Side-chain changes in a minibinder against the ATP synthase epsilon chain

The target was the ATP synthase epsilon chain: MPAAHMTLKVLLPYKVFAEEHNVVRIVAMTHQGAFGILPNRLDCVASLSAGILVFETEGADEVYLAVDEGVLVKTGLDVRVSVRNAMSGMGLDELRAAVEDEYMQLNEQEEKLRSVLTKMESGFVQRLAAFKQGANFL

The starting binder was: MTKKELKIYMDELALRGALILAKMSDFVPEEPITQIFPLSDELEAIVTITKERYLVKVREKPN

The two are predicted to dock like this:
């Protein structure tokens, strides 16, 4: 089968703020951290905190929205985000400009984060494959 | 920096981390997997992968 895509609807109390098709990944903020979902993941419900919601459509750049508190419900490939308010967001650069001088060393941490997560993905895949092979041979 | 500014930055790092992880590979573990790794002298990242989602939190290291 071809790669699956999600449909994202961002709903306000009285209207559909946005409806996007061909969505390949969604990231949103919760009080427990930032969480990401993909088309093939299990259904879930999450309580969203006020913050940034990001989605990416096939072949396009990331899109950023500012959303208020609400709920995300994923049912199959349908993702509905019900929030009290939403607006088309500016890029992350505008957020960084507000705190730039105090966070210069933390900006370097973004590059460290990318490096560590890249290494982690390789390590997870290798360890998971080794564990699965070991369980199969026992 | 203020506590509010630090929280905004930690949330931004978490957002970026979740985006990075979601772009790498799509593996689904049988049980939740959690790893903690340092980002700096002051900050660490907690990454959890489940059947439903990737979750990334950035926090101040404990003393």
């Amino acid at each position: 089968m071809p790669a699956a895509h999600m449909t994202l609807k961002v709903l306000l109390p009285y209207k559909v703020f946005a409806e996007e098709h061909n969505v390949v990944r969604i990231v949103a903020m919760t009080h427990q951290g930032a969480f990401g979902i993909l088309p093939n993941r299990l259904d879930c419900v999450a309580s969203l905190s006020a913050g940034i919601l990001v989605f990416e459509t096939e072949g396009a750049d990331e899109v950023y929205l500012a959303v208020d508190e609400g709920v995300l419900v994923k049912t199959g490939l349908d993702v509905r985000v019900s929030v009290r308010n939403a607006m088309s967001g500016m890029g992350l650069d505008e957020l960084r400009a507000a705190v730039e001088d105090e966070y210069m060393q933390l900006n370097e941490q973004e590059e460290k984060l990318r490096s560590v997560l890249t290494k982690m993905e390789s390590g997870f895949v290798q360890r998971l494959a080794a564990f699965k092979q070991g369980a199969n041979f026992l | 920096m203020t506590k509010k500014e630090l929280k905004i930055y930690m949330d931004e790092l978490a957002l970026r981390g979740a985006l990075i992880l979601a772009k790498m590979s799509d593996f689904v573990p049988e049980e939740p997997i959690t790893q903690i790794f340092p980002l700096s002298d002051e900050l660490e990242a907690i990454v959890t992968i489940t059947k439903e989602r990737y979750l990334v939190k950035v926090r101040e290291k404990p003393n």

All structures and binding outcomes here were predicted by computation, not measured.

The first variant, R16P/L39I, came out far behind the starting design, the initial reference, in the prediction. Binder Arg16 had formed a salt bridge with target Glu110, and binder Leu39 had rested on target Leu113. The variant could not be placed reliably on the target. Proline may have disrupted the helix around position 16, though its effect cannot be separated from that of L39I.

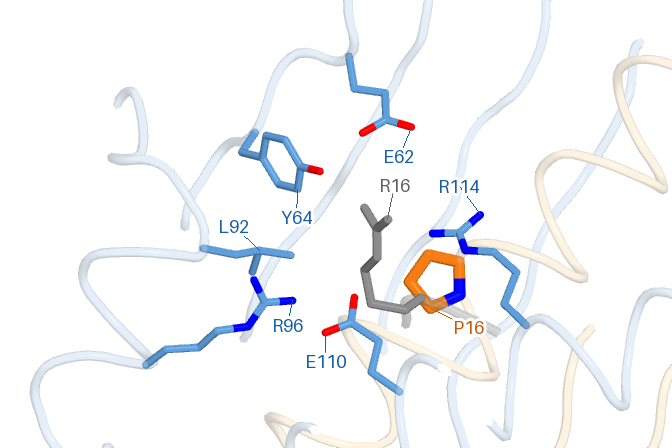
R16P laid onto the reference pose, with the old side chain gray, the new one orange and target residues, including Arg96 and Glu110, blue. Throughout, dashed lines are the polar contacts of just the one model drawn; the text goes by what most predictions agree on, which may be fewer bonds.

L19E/A22G came out ahead in the prediction and became the reference. In the binder helix, Leu19 had touched target Val27, Val54 and Glu62. Glu19 kept Val54 despite the like charge of Glu62 nearby, while Gly22 gave up most of alanine's contact with target Arg25. Neither looked like a local gain, but the binder shifted, bringing its Ile8, Leu13 and Arg16 against target Tyr103, Val116 and Leu117, respectively. This new seating may explain the improvement.

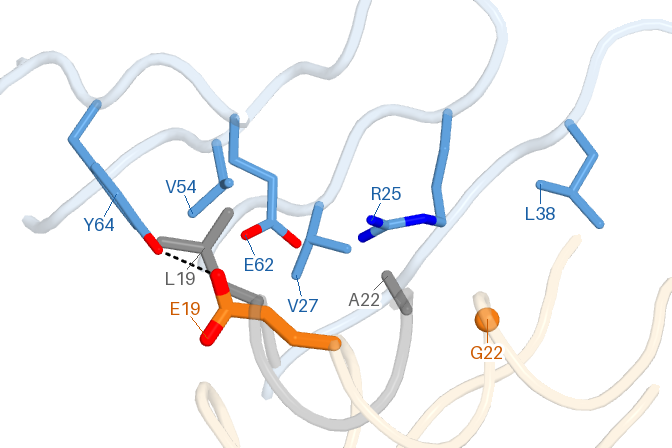
L19E/A22G beside target Arg25, Val27, Val54 and Glu62.

With M1I/F37N, the design was far less likely to bind, by the model, and had no dependable pose. Binder Met1 had only grazed target Gln109, whereas Phe37, on the binder's first strand, had lain against target Gly123, Phe124 and Arg127. Trading that ring for a small polar amide seems the likelier cause.

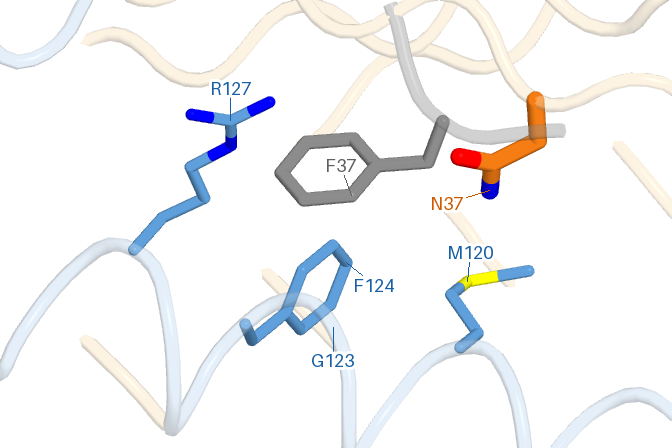
F37N laid onto the reference pose near target Gly123, Phe124 and Arg127.

E19L/G22S fell behind the reference in the prediction. The binder's restored Leu19 regained target Val27, and its Ser22 hydrogen-bonded to target Arg25. However, binder Ile8 and Leu13 lost target Tyr103 and Val116, suggesting that gains on the target's strands did not repay losses along its helical surface.

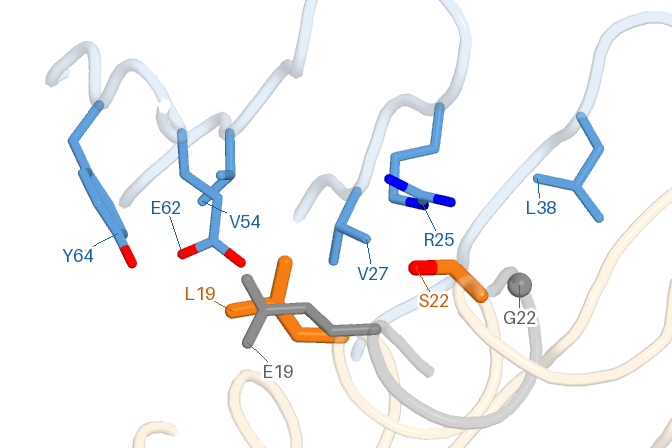
E19L/G22S with target Arg25, Val27 and Val54.

The prediction put V28E/P38Y far behind. Binder Val28, in a loop, had leaned on target Arg41; Glu28 hardly reached it, despite the opposite charge. Binder Pro38 had brushed target Lys119, and Tyr38 found no lasting partner. Losing valine's packing or proline's backbone restraint could have mattered, but these modest contact differences do not explain so large a drop.

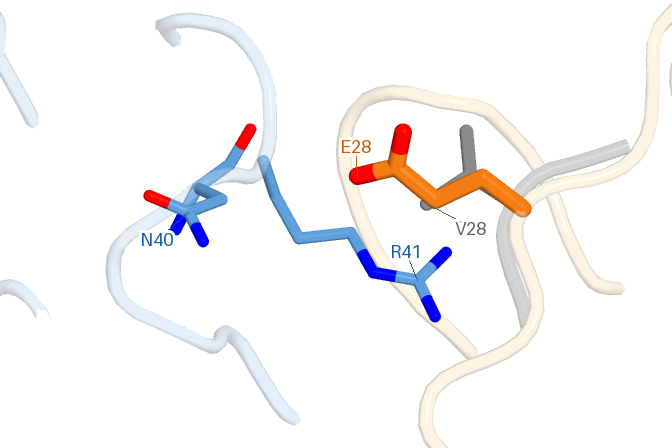
V28E near target Asn40 and Arg41, with the old binder laid onto the new pose.

E5H/E12D was less likely to bind than the reference, by the model. Binder position 5 exchanged target Gln105 for Glu102. Further along the binder helix, Asp12 preserved the salt bridge to target Arg96 but lost glutamate's packing against target Leu106 and Leu113. Side-chain length may therefore matter there alongside charge.

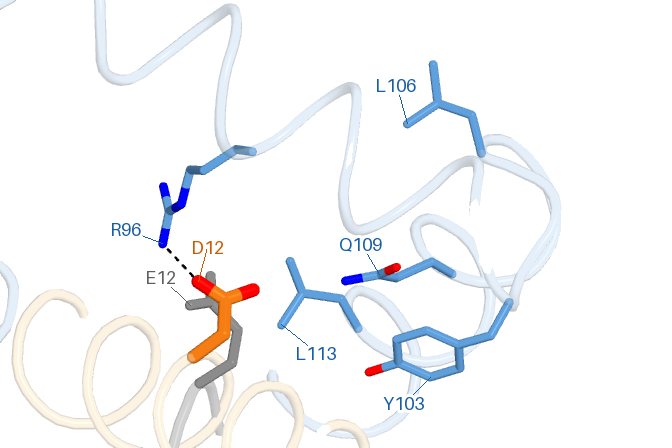
E12D among target Arg96, Leu106 and Leu113.

K4R/R16D landed far behind in the prediction. Binder Lys4 had formed salt bridges with target Glu100 and Glu102, which Arg4 did not maintain. Binder Asp16 paired with target Arg96, but now faced a like charge in target Glu110 and no longer reached Leu117. The new pairing apparently could not cover the combined losses.

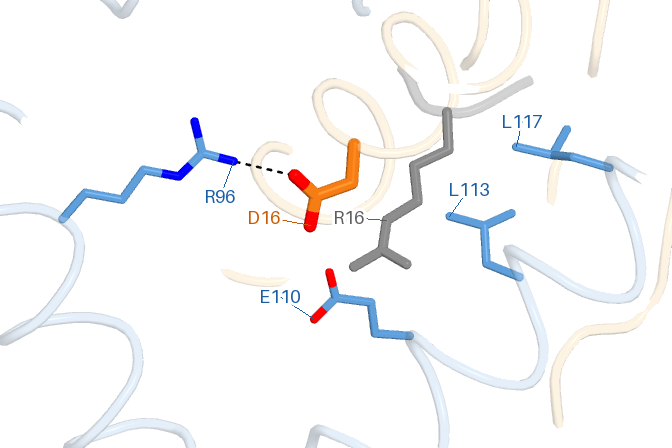
R16D with target Arg96, Glu110 and Leu117.

By the model, K4E/Q35F made binding less likely. Binder Glu4 lost hold of target Glu100 and Glu102, as expected of an acid near other acids. On the binder's first strand, Phe35 replaced glutamine's hydrogen bond to target Arg127 with packing against Arg127 and Leu128. Either loss of polar contact could have contributed.

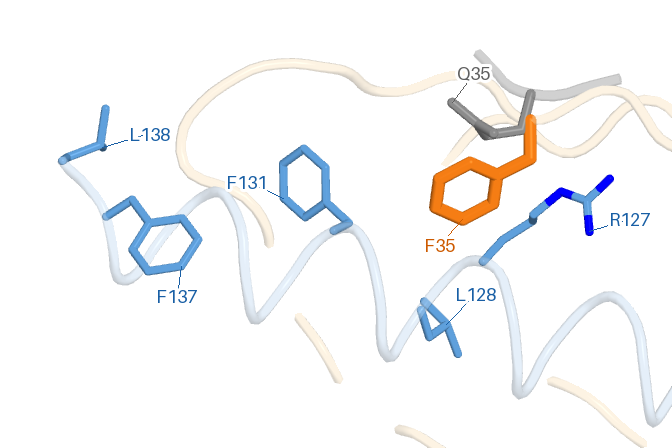
Q35F beside target Arg127 and Leu128.

L13F/L15F came out far behind the reference in the prediction. Binder Leu13 had spanned target Leu113, Val116 and Leu117, but Phe13 retained only Leu113. Binder Phe15 added target Val27, Ala34 and Val54 to its neighbors, while the salt bridge from binder Glu12 to target Arg96 disappeared. The bulkier rings may have kept the helix from settling between the target's surfaces.

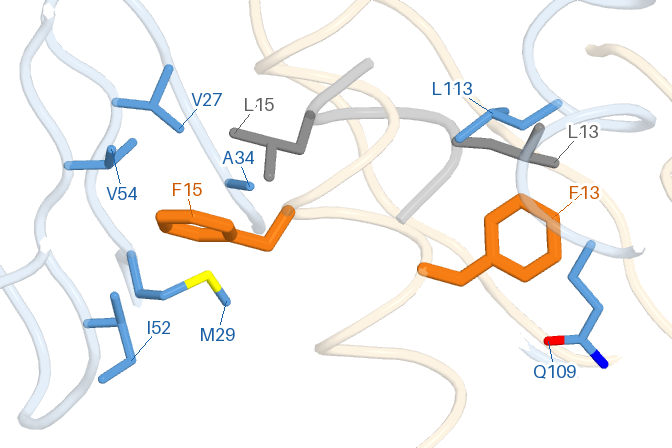
L13F/L15F among target Val27, Met29, Ile52, Val54 and Leu113.

For R16L/D26A, the model made binding far less likely and gave no reliable pose. Binder Asp26, in a loop, had only skimmed target Leu38 and Arg41, so suspicion falls more on position 16. Leucine suits a helix, but cannot reproduce arginine's salt bridge to target Glu110.

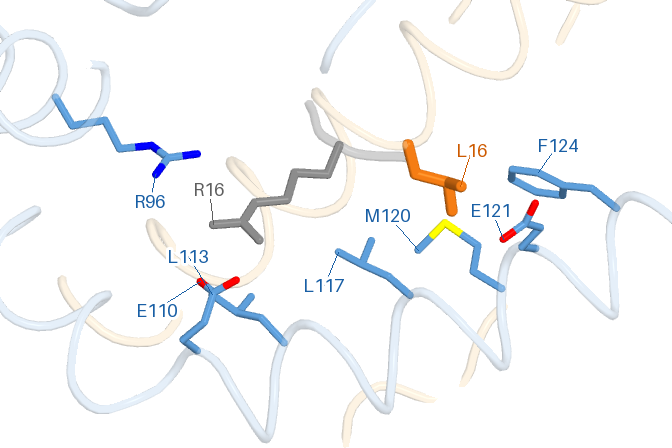
R16L laid onto the reference pose near target Arg96, Glu110 and Leu117.

E12W/F37M ended up behind in the prediction. Binder Trp12 still covered target Leu106 and Leu113 but gave up the salt bridge to Arg96. Binder Met37 kept phenylalanine's partners and added target Met120. With packing preserved, the missing charge is a plausible cause, although the loss of the ring at 37 may also have counted.

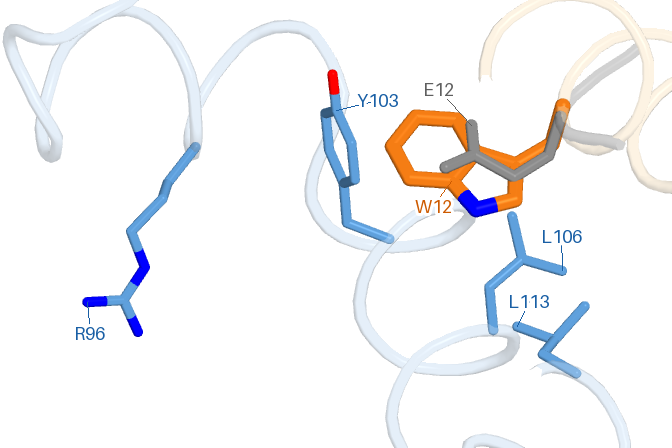
E12W beside target Arg96, Leu106 and Leu113.

V28L/K51R dropped far behind in the prediction, and its placement on the target was uncertain. In the binder's loops, Val28 had rested against target Arg41, and Lys51 had met target Leu42 through packing and a hydrogen bond between backbones. Both changes were chemically conservative, and the earlier contacts offer no clear reason for the size of the fall.

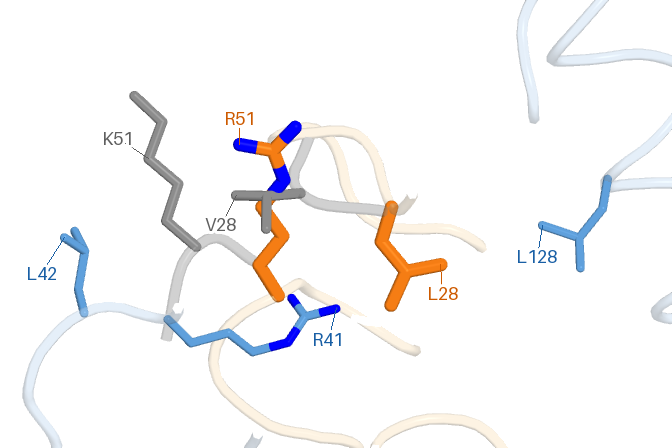
V28L/K51R laid onto the reference pose near target Arg41, Leu42 and Leu128.

A14W/F37W left the design far less likely to bind, by the model. Binder Ala14, in the helix, had scarcely met the target, whereas Trp14 reached target Met29, Gln32 and Gly33. Binder Trp37 held target Phe124 and Arg127 but lost Gly123, and binder Ile20 parted from target Leu117. The large indole rings may have disturbed the fit around them.

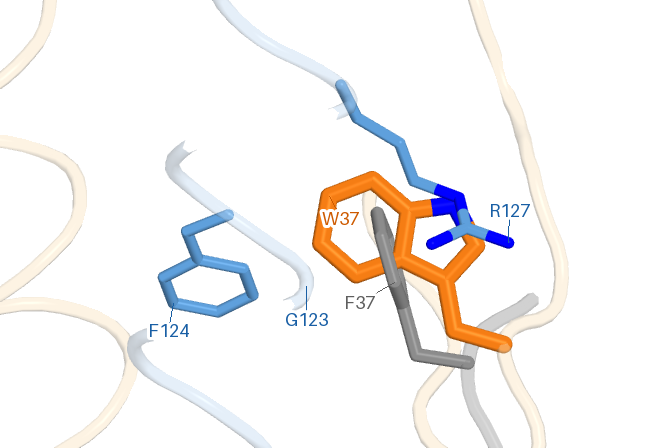
F37W with target Gly123, Phe124 and Arg127.

In the prediction, Y9I/K51E came out behind. Binder Tyr9 had stretched from the helix to target Gln109, Lys112 and Leu113, while the shorter Ile9 made no consistent contact. In a binder loop, Glu51 retained lysine's packing and backbone hydrogen bond with target Leu42. The visible loss was at position 9, though the charge reversal cannot be excluded as a cause.

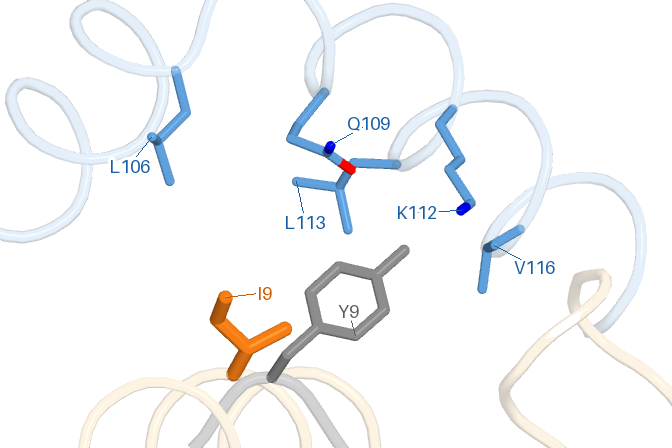
Y9I near target Gln109, Lys112 and Leu113.

S25I/R53F was more likely to bind, by the model, and was carried forward as the reference. Both changes lay in binder loops. Ile25 settled against target Leu38, which serine had only grazed, and Phe53 took over arginine's contact with target Phe35. Binder Asp26 also gained a salt bridge to target Lys132, and binder Phe27 reached target Leu128. Nonpolar side chains plausibly suited target Leu38 and Phe35 better, but neither change was tested alone.

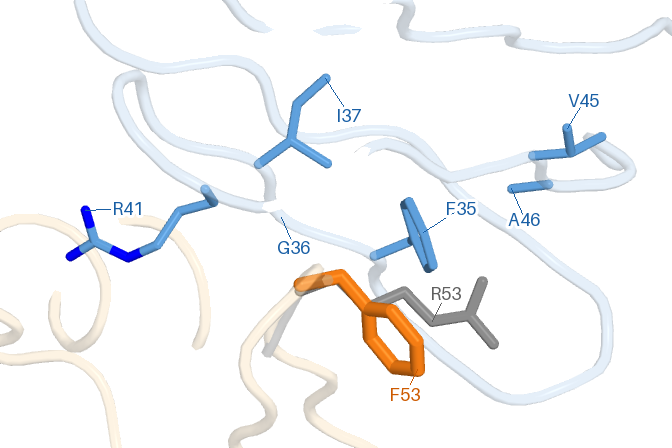
R53F beside target Phe35, Gly36 and Ile37.

K23T/K51Y came out far behind this new reference in the prediction. Lys23, late in the binder helix, had formed a salt bridge with target Glu62 and lain against target Arg25 despite their like charges. The short, neutral Thr23 lost the bridge and only brushed Arg25, while binder Tyr51 kept lysine's contacts with target Leu42. The binder also shifted, and its Glu19 lost a hydrogen bond to target Tyr64. The missing salt bridge may have loosened the helix, though a role for the tyrosine at 51 remains possible.

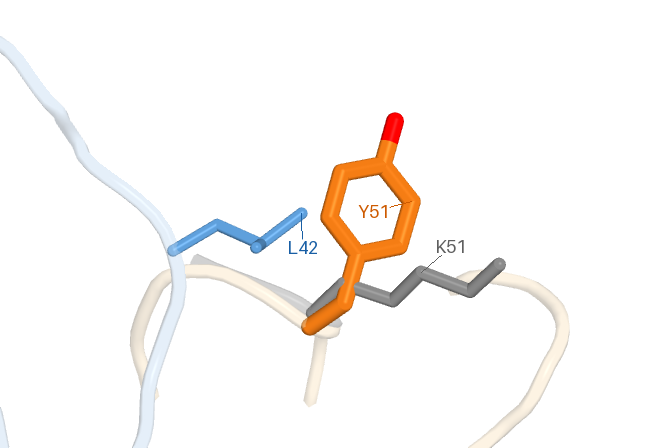
K51Y beside target Leu42, with the old binder laid onto the new pose.

The best design overall carried L19E/A22G/S25I/R53F and stood far ahead of the start in the prediction, with a confidently modelled interface. Its sequence was: MTKKELKIYMDELALRGAEILGKMIDFVPEEPITQIFPLSDELEAIVTITKEFYLVKVREKPN

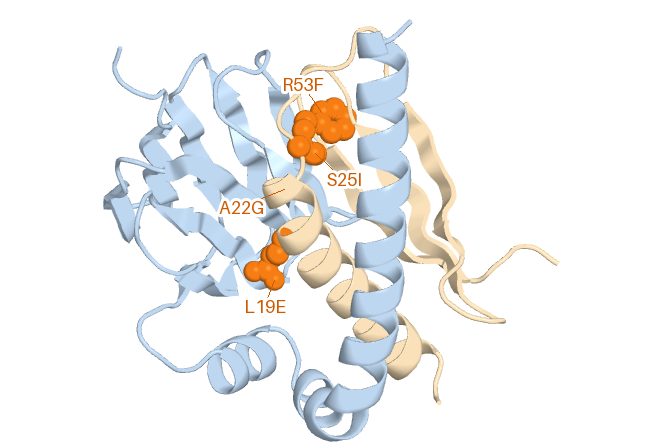
The whole final complex, with the target pale blue, the binder pale orange and the side chains that differ from the start as orange spheres.

Against this target, the predictions favored a binder helix with moderately sized nonpolar side chains: Ile8 at target Tyr103 and Leu106, Leu13 at target Leu113, Val116 and Leu117, Leu15 at target Met29, Ile52 and Val54, and Ile20, Leu21 and Met24 around target Phe124. Binder Tyr9 supplied the reach to target Gln109. They also favored long charged side chains, pairing binder Lys4, Glu12, Arg16 and Lys23 with target Glu100, Arg96, Glu110 and Glu62, respectively. Binder Glu19 and Gly22 were preferred as a pair, possibly for how they seated the helix.

Outside the helix, the predictions favored binder Phe37 against target Gly123, Phe124 and Arg127, and nonpolar side chains at binder positions 25, 27, 28 and 53, facing target Leu38, Leu128, Arg41 and Phe35. The backbone of binder Tyr54 and Val56 paired with target Gly36 and Ala34. They disfavored variants that put proline in the helix, removed its salt bridges, shortened positions 9 or 12, crowded positions 13 to 15 with aromatic rings, or replaced binder Val28 or Phe37. Because every variant combined two changes, each of these preferences for a single position remains an inference.